# A helical minibinder for a roadblock/LC7 domain

A surface that mixes hydrocarbon with charge asks two things of a partner: its nonpolar side chains must be covered closely, and its polar groups must either find mates or stay in water. The site studied here posed both demands. It lay on a roadblock/LC7 domain-containing protein from an unclassified Methanopyrus, and the sequence used may be a single domain of that protein.

Target: MELDDVVKEHGVLCAFVATEDGFVVDAAHDTDIDPEESAALAATAVMRLKNVMNRLIGESEEEMEIIAVCGHSLALKEVEGGLIVGLLYDSNEVPTGIVKLILQELEEEYRGRSVEELL

Starting binder, 65 residues: SNKIYILAGLQYLENLADKVVDAVDELEEQGVEDKDILFEAAMEGAEEAREEHEEVMREIEEAEQ

Predicted starting complex, target first:
């Protein structure tokens, strides 16, 4: 499954794969926004929040996180090997079940892959 | 256009991380170890970020009228 197909076929606005420190491995979008800059910012911010919250209330390494932003949602999933997959989508147009399925398929595709292998 | 709303959401996400992390880090630097106190500070930072985002959204909506 390629990120361009995710955006084109499912109505997702932006899809990305990045490292936990914000290095973008791949990105696609159906907007005028630079997908690499957006993905790097989102991945970095979420990882900072996750690290703090894990220190305070305990961690879950396998949980999908959905952050609602003014009718748009950002869904993220950690992938074993230090990668994060993310989807930005219009929550009125894309059902959450579809988002979860896409994230699961992307997680399976990138599991155990290194940044060097993907570049 | 979706672009301005997406950019505002990304700015909110960055501001949220900044305010939460900074609030916790500042207290930890002062030697605070009580996780309930740290969590309360994190939630206060998050509330501030949300309030700032709501103001940004009001400004965007007014500009689009």
């Amino acid at each position: 499954m390629e990120l361009d197909d995710v955006v084109k076929e499912h109505g997702v606005l932006c899809a990305f794969v990045a490292t936990e420190d914000g290095f973008v491995v791949d990105a696609a979008h159906d907007t005028d926004i630079d997908p690499e800059e957006s993905a790097a910012l989102a991945a970095t911010a979420v990882m900072r929040l996750k690290n703090v919250m894990n220190r305070l209330i305990g961690e879950s390494e396998e949980e999908m996180e959905i952050i609602a932003v003014c009718g748009h949602s950002l869904a993220l999933k950690e992938v074993e090997g230090g990668l994060i997959v993310g989807l930005l989508y219009d929550s009125n147009e894309v059902p959450t079940g579809i988002v979860k399925l896409i994230l699961q398929e992307l997680e399976e595709e990138y599991r155990g892959r290194s940044v060097e292998e993907l570049l | 256009s979706n672009k301005i709303y997406i950019l505002a959401g990304l700015q909110y996400l960055e501001n949220l991380a900044d305010k939460v992390v900074d609030a916790v880090d500042e207290l930890e630097e002062q030697g605070v170890e009580d996780k309930d106190i740290l969590f309360e500070a994190a939630m206060e930072g998050a509330e501030e970020a949300r309030e700032e985002h709501e103001e940004v959204m009001r400004e965007i909506e007014e500009a689009e009228q």

The binder's first helix ran from a loop and strands of the target, around Ile33 and Leu88, along a helical face bearing Ala42, Ala45, Leu49 and Val52, to meet Arg48 and Arg55. Its second helix touched the target's Leu56 and Cys70, among others. All structures and effects described here came from computational prediction, and real binding may differ. Each mutant was compared with the reference, the best design up to that point, which at first was the starting binder.

## The nonpolar face around target Leu49 and Leu56

The first mutant, L16E/V20S, replaced two binder residues that both rested on target Leu49. It was predicted to bind far worse and yielded no reliable model of the complex. A carboxylate and a small hydroxyl are poor covers for a leucine, which probably explained the loss, although their shares could not be separated.

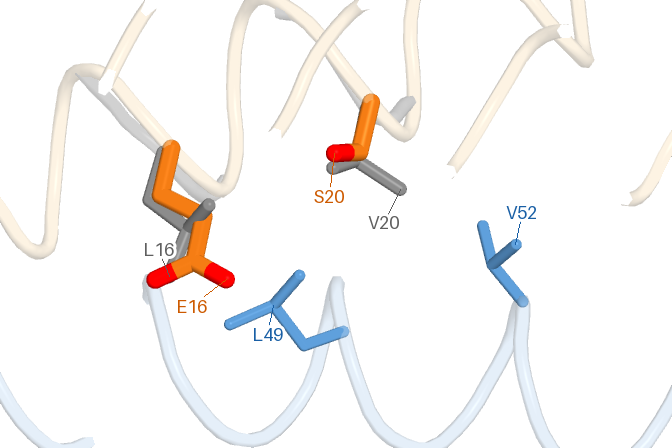
L16E/V20S beside target Leu49 and Val52, with old side chains gray, new ones orange and target residues blue. Only one of the repeated predictions is pictured each time, with dashes for its possible hydrogen bonds; the description keeps to bonds found in a majority of the models.

In Y12R/L38Y/A42I, the binder's Tyr12 had grazed target Val69, while its Leu38 had packed against target Leu56 and its Ala42 had just reached the same residue. Predicted binding was much weaker, with no dependable placement of the binder. Two enlarged side chains may have crowded the space around that leucine, but the new charge could also have contributed.

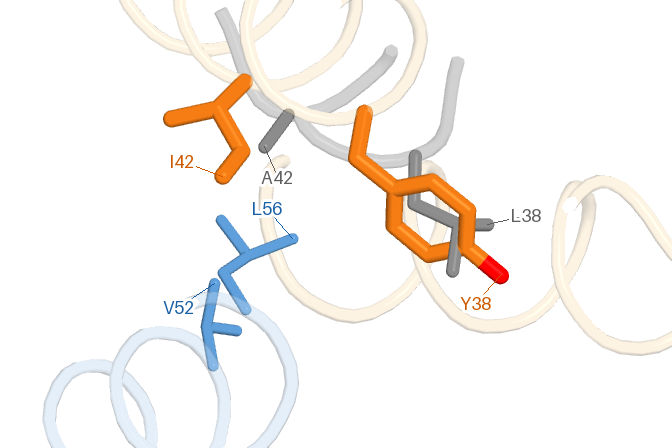
L38Y/A42I near target Val52 and Leu56.

L10I/E14F/F39M altered binder Leu10, which lay on target Ser38; Glu14, which brushed target Leu41 and Ala45; and Phe39, which covered target Met53 and Ile57. The combination was computed to be unfavorable, and the docking became uncertain. All three new side chains were nonpolar, so hydrophobicity alone seemed insufficient, but the contacts singled out no cause.

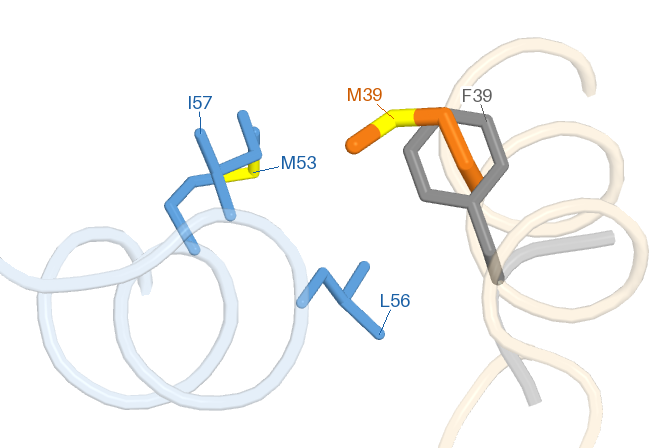
F39M with target Met53, Leu56 and Ile57.

Y12Q/L38Y revisited the binder's light touch on target Val69 and its packing on target Leu56. This mutant was predicted to be very harmful and gave no trustworthy pose. L38Y had now appeared in two large losses, suggesting that a broad ring with a hydroxyl fitted poorly there. Both mutants also removed binder Tyr12, however, an equally possible explanation.

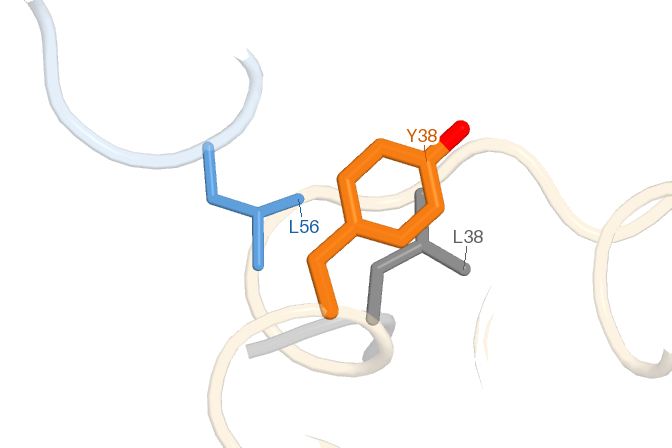
L38Y laid onto the reference's pose, next to target Leu56.

## Target Arg48 and the patch around Ser38

D18N removed the charge from binder Asp18, which had formed a salt bridge with target Arg48. The substitution was predicted to be harmless but brought no real gain. The asparagine hydrogen-bonded to the same arginine, and binder Ile6 picked up target Thr31. A neutral acceptor apparently served about as well as an ion pair, as can happen where water screens charges. Asp18 was retained.

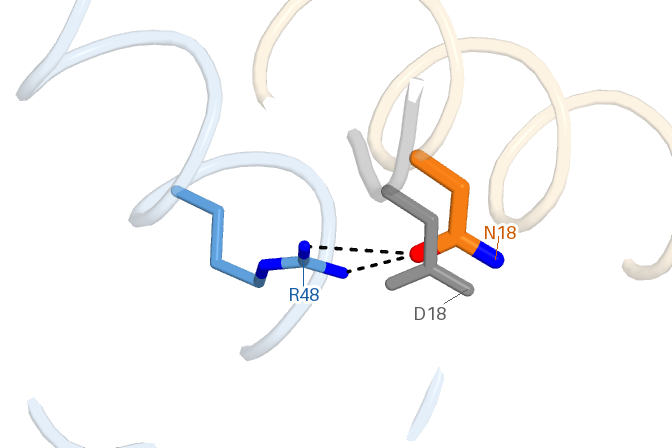
D18N facing target Arg48.

L7Y/L10M/M57F exchanged the binder residues lying on target Ile33, Ser38 and Cys70, respectively. Predicted binding was essentially unchanged. Binder Met10 spread over target Glu37, Ser38 and Leu41, and binder Phe57 added target His72, but binder Tyr7 left Ile33 and only skimmed Glu37. Elsewhere the binder gained packing on target Ala68, Cys70 and Leu76 and gave some up at Ile33, Val46 and Leu49. Gains and losses may have cancelled, and the reference stood.

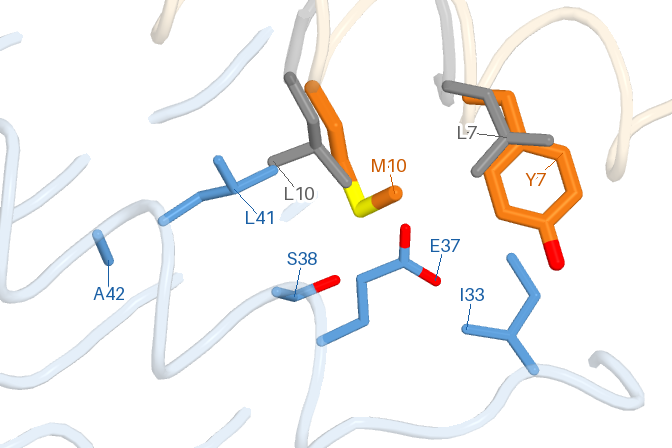
L7Y/L10M among target Ile33, Glu37, Ser38, Leu41 and Ala42.

L10V/E14Q/E28N shortened the binder's leucine on target Ser38 and neutralized two glutamates, one grazing target Leu41 and Ala45, the other paired with target Arg55. The set was computed to be neutral and was not adopted. Binder Val10 touched target Ser38 and Leu41, binder Gln14 settled on Leu41, and binder Asn28 hydrogen-bonded to Arg55, while binder Leu13 slipped off target Val46. Each substituted position kept a partner, which plausibly accounted for the even result.

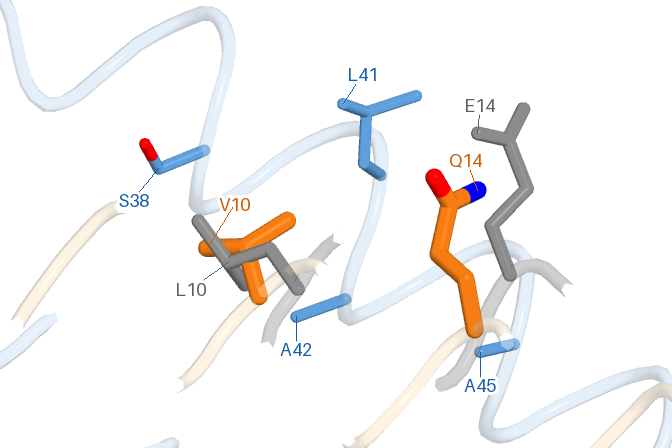
L10V/E14Q near target Ser38, Leu41, Ala42 and Ala45.

## The helical face from target Ala42 to Arg55

K3L/L13P/F39Q involved three separate regions. Binder Lys3 had leaned on target Ile33, binder Leu13 on target Ala42, Ala45 and Val46, and binder Phe39 on target Met53 and Ile57. The mutant was predicted to bind better and became the reference, carrying all three substitutions forward.

Binder Leu3 now covered target Thr31 and Ile33, binder Pro13 sat on target Ala42, and binder Gln39 packed on target Leu56 and hydrogen-bonded to its backbone. The binder's Ile6, Leu7 and Leu10 gained target His72, Pro35 and Ala39, respectively, while the first two left Ile33. Proline usually strains a helix, but a compact residue or slight bend may have let this one reseat. This mutant alone could not apportion the credit.

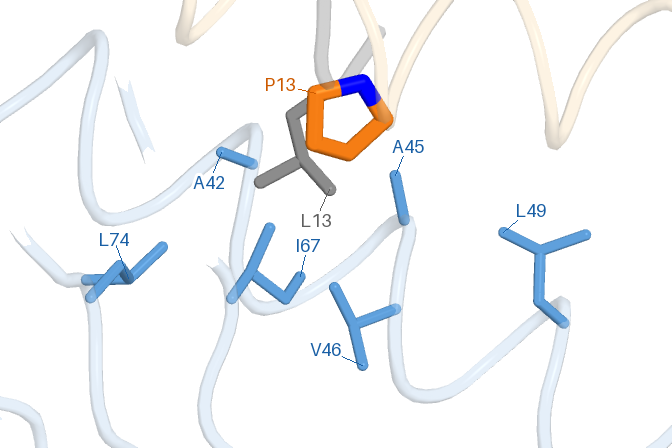
L13P with target Ala42, Ala45, Val46, Leu49, Ile67 and Leu74.

L10K/K35I replaced binder Leu10, lodged against target Ser38, Ala39 and Val69, and binder Lys35, which hydrogen-bonded to the backbone of target Arg55. Predicted binding was far weaker, and no convincing complex emerged. Either burying a charge at the first position or losing a hydrogen-bond donor at the second could have been responsible.

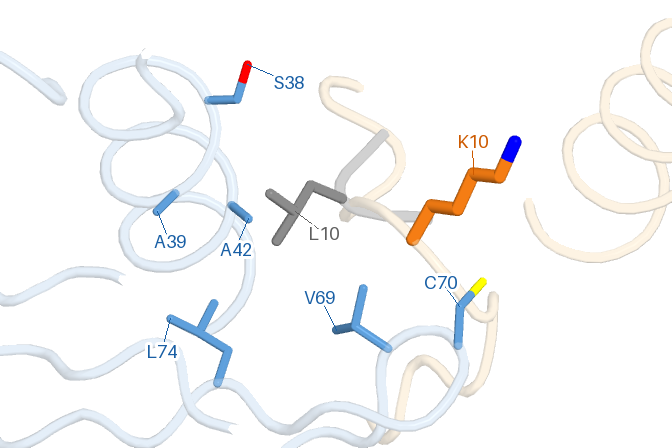
L10K laid onto the reference's pose, near target Ser38, Ala39, Ala42 and Val69.

In E14Q/E28L, binder Glu14 had been packed on target Leu41 and Ala45, and binder Glu28 had held a salt bridge with target Arg55. The pair was computed to be strongly unfavorable, leaving the binding mode unresolved. Suspicion fell on the leucine, which, unlike the asparagine tried earlier, could offer the arginine no hydrogen bond.

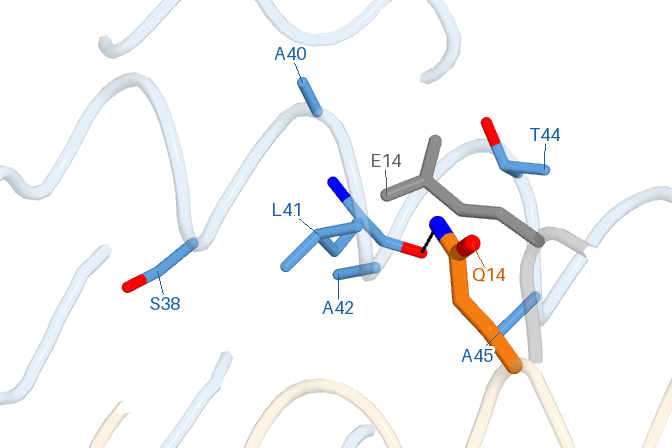
E14Q near target Ser38, Leu41, Ala42 and Ala45.

L16F/K35V/A42W changed the binder's leucine on target Leu49, its lysine bonded to the backbone of target Arg55, and its alanine at the fringe of target Leu56. The mutant was predicted to bind much worse and could not be placed with confidence. The two aromatic rings may have been too bulky, and valine could not replace the lysine's hydrogen bond.

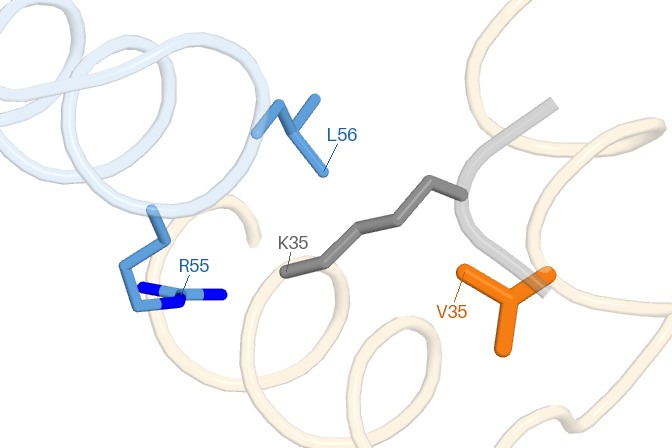
K35V laid onto the reference's pose, beside target Arg55 and Leu56.

A17E/D18Q/L38F altered binder Ala17, tucked against target Ala45 and Leu49; Asp18, paired with target Arg48; and Leu38, resting on target Leu56. Together these were predicted to be highly harmful, and the model settled on no firm arrangement. A glutamate forced into a methyl-sized, nonpolar space was a likely cause, though a ring at binder position 38 was again present.

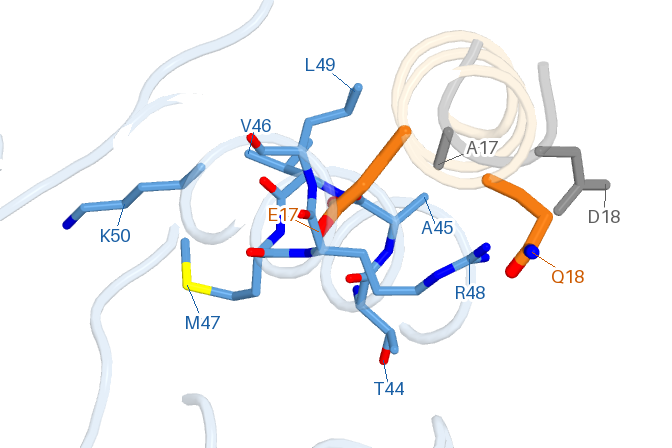
A17E/D18Q laid onto the reference's pose, along target Ala45, Arg48 and Leu49.

## The target's strands and arginines

I6E/D18S/E28N replaced binder Ile6, which packed on target His72 and Leu88, along with the binder's acidic partners for target Arg48 and Arg55. Predicted binding was drastically weaker, with no credible pose. Charge against the target's leucine may have been costly. So may the removal of two salt bridges at once, even though each had been given up separately without predicted harm in the starting binder.

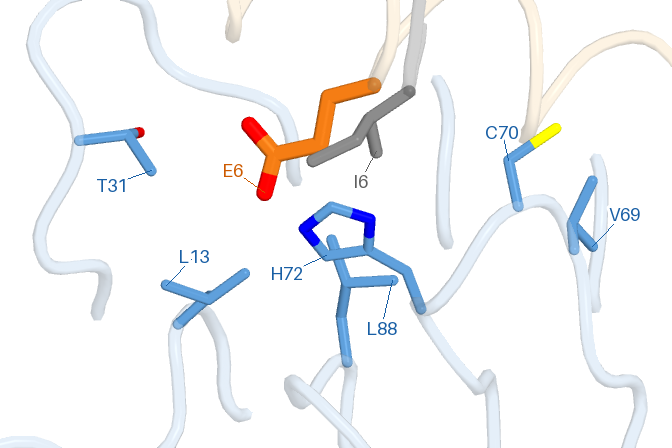
I6E among target Thr31, Val69, His72 and Leu88.

V20I/D22E added one carbon each to binder Val20, which lay on target Leu49, and Asp22, which had no consistent target contact. It was computed to be very unfavorable, and the binder's position was left in doubt. The known contacts did not explain so large an effect, although a tight fit at Leu49 was one possibility.

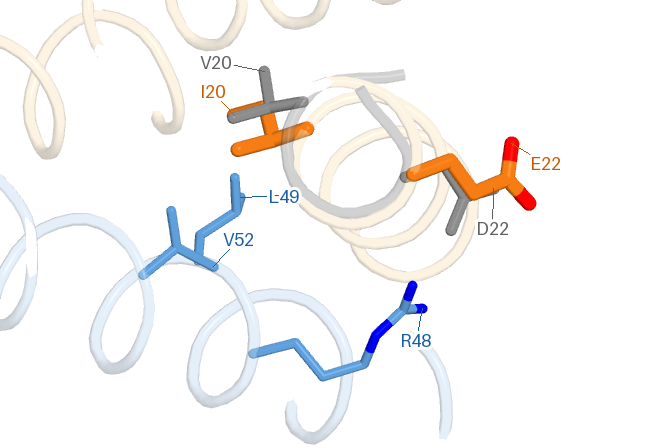
V20I/D22E laid onto the reference's pose, near target Arg48, Leu49 and Val52.

## The alanine patch and the Leu56 rim of the target

P13L restored the original leucine in place of the binder proline that sat on target Ala42. This mutant was predicted to bind far worse and lost its well-defined pose. As a single substitution, it showed that the reference depended on Pro13, perhaps for its compactness or its effect on the backbone. Leucine had been accommodated in the starting binder, so the preference seemed to depend on the residues at binder positions 3 and 39.

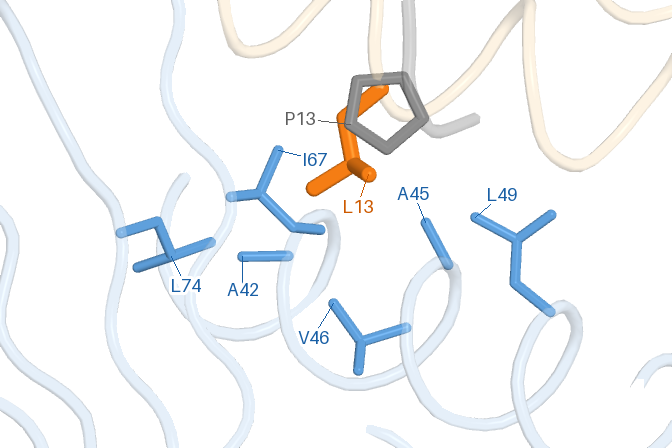
P13L with target Ala42, Ala45, Val46, Leu49, Ile67 and Leu74.

E14Q, this time alone, neutralized the binder glutamate lying on target Leu41 and Ala45. It was predicted to be helpful and entered the reference. The glutamine touched the same two residues, so the gain probably came from the lower cost of holding an amide, rather than a carboxylate, against hydrocarbon. The result also pointed to E28L as the source of the loss in E14Q/E28L.

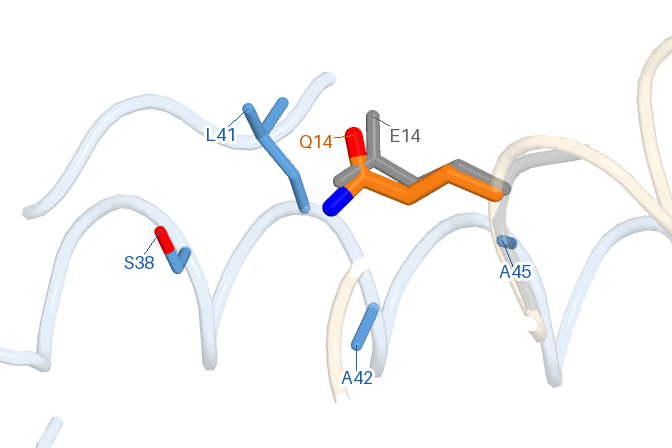
E14Q beside target Ser38, Leu41, Ala42 and Ala45.

Q39F reversed another earlier change, removing the binder glutamine that packed on target Leu56 and bonded to its backbone. Predicted binding stayed about the same, and Gln39 was kept. The phenylalanine returned to target Met53 and Ile57, so nonpolar packing and a backbone hydrogen bond appeared to be comparable solutions at this rim.

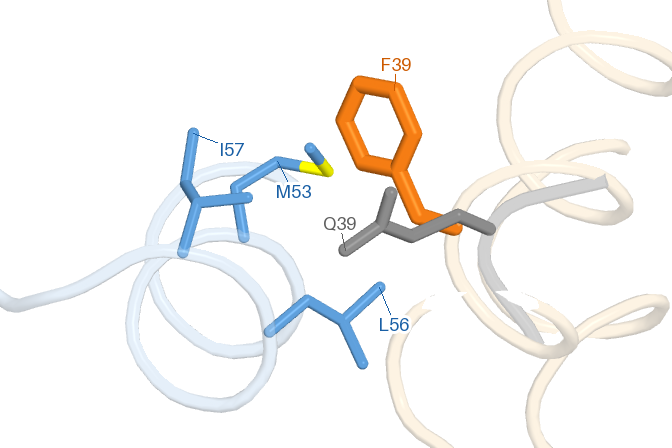
Q39F with target Met53, Leu56 and Ile57.

## The binder's amino terminus and first helix

S1N/Q14N/V21T changed binder Ser1, hydrogen-bonded to target His72; Gln14, on target Leu41 and Ala45; and Val21, on target Arg48, Leu49 and Val52. The mutant was predicted to bind much worse. Binder Asn1 found no lasting partner, Asn14 traded its packing for a hydrogen bond to the backbone of target Leu41, and Thr21 kept only target Val52. Binder Leu10 and Val24 also lost target Ala42 and Val52, respectively. Shorter or more polar side chains seemed to have loosened the helix's fit along its length.

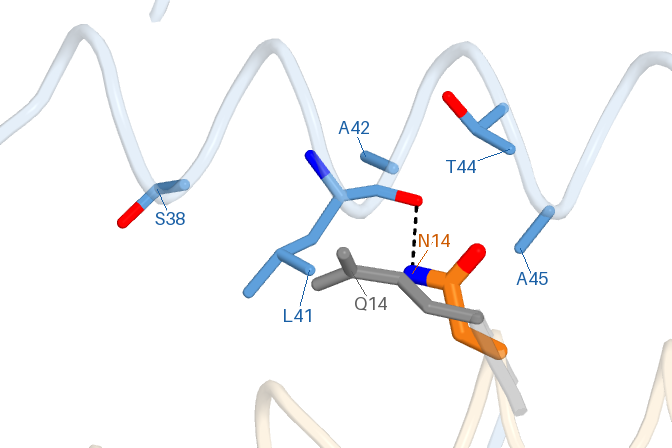
Q14N near target Ser38, Leu41, Ala42, Thr44 and Ala45.

L3M/Y5F replaced binder Leu3, then resting on target Ile33, and Tyr5, which only brushed target Cys70. The pair was computed to be favorable, and both substitutions were kept. Binder Met3 spanned target Thr31, Ile33 and Pro35, while Phe5 remained marginal. Farther off, binder Val24 and Lys35 gained target Leu56, and binder Leu10 left target Leu88. Methionine's flexible reach was a plausible reason, though it was not tested apart from Y5F.

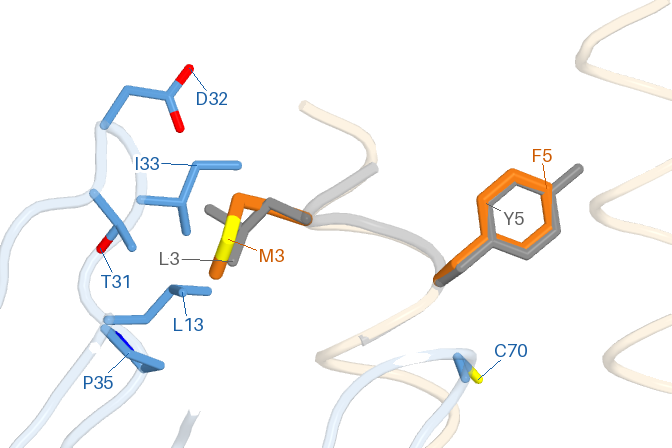
L3M/Y5F near target Thr31, Ile33, Pro35 and Cys70.

## What this target wants

That mutant was the best design overall. It differed from the start by K3M/Y5F/L13P/E14Q/F39Q, had a confidently modelled interface, and was predicted to bind far better.

Final binder: SNMIFILAGLQYPQNLADKVVDAVDELEEQGVEDKDILQEAAMEGAEEAREEHEEVMREIEEAEQ

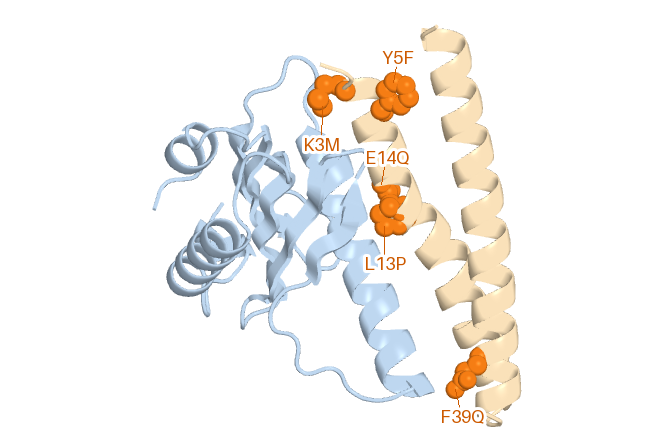
The final complex, with the target pale blue, the binder pale orange and side chains that differ from the start as orange spheres.

The predictions favored a closely fitted, mostly aliphatic stripe along the binder's first helix. Met3, Ile6, Leu7 and Leu10 covered the target's loop, strands and the helix around Ser38. Binder Ala17 lay on target Ala45 and Leu49, and binder Leu16, Val20, Val21 and Val24, with Leu38 from the second helix, covered the run from target Leu49 to Leu56. The clearest single-position preferences, in the backgrounds tested, were for proline over leucine at binder position 13 and glutamine over glutamate at 14.

At the edges, the predictions favored polar partners for the arginines: binder Asp18 and Asp22 for target Arg48, and binder Asp25 and Glu28 for target Arg55, whose backbone also accepted a hydrogen bond from binder Lys35. Asparagine was tolerated at binder position 18 or 28, and position 39 took glutamine or phenylalanine.

The predictions argued against charge at binder positions 6, 10, 16 and 17, extra bulk at 20, 38 and 42, and nonpolar replacements at 28 and 35. These warnings came from mutants with several substitutions, so each was less certain than the preferences isolated one at a time.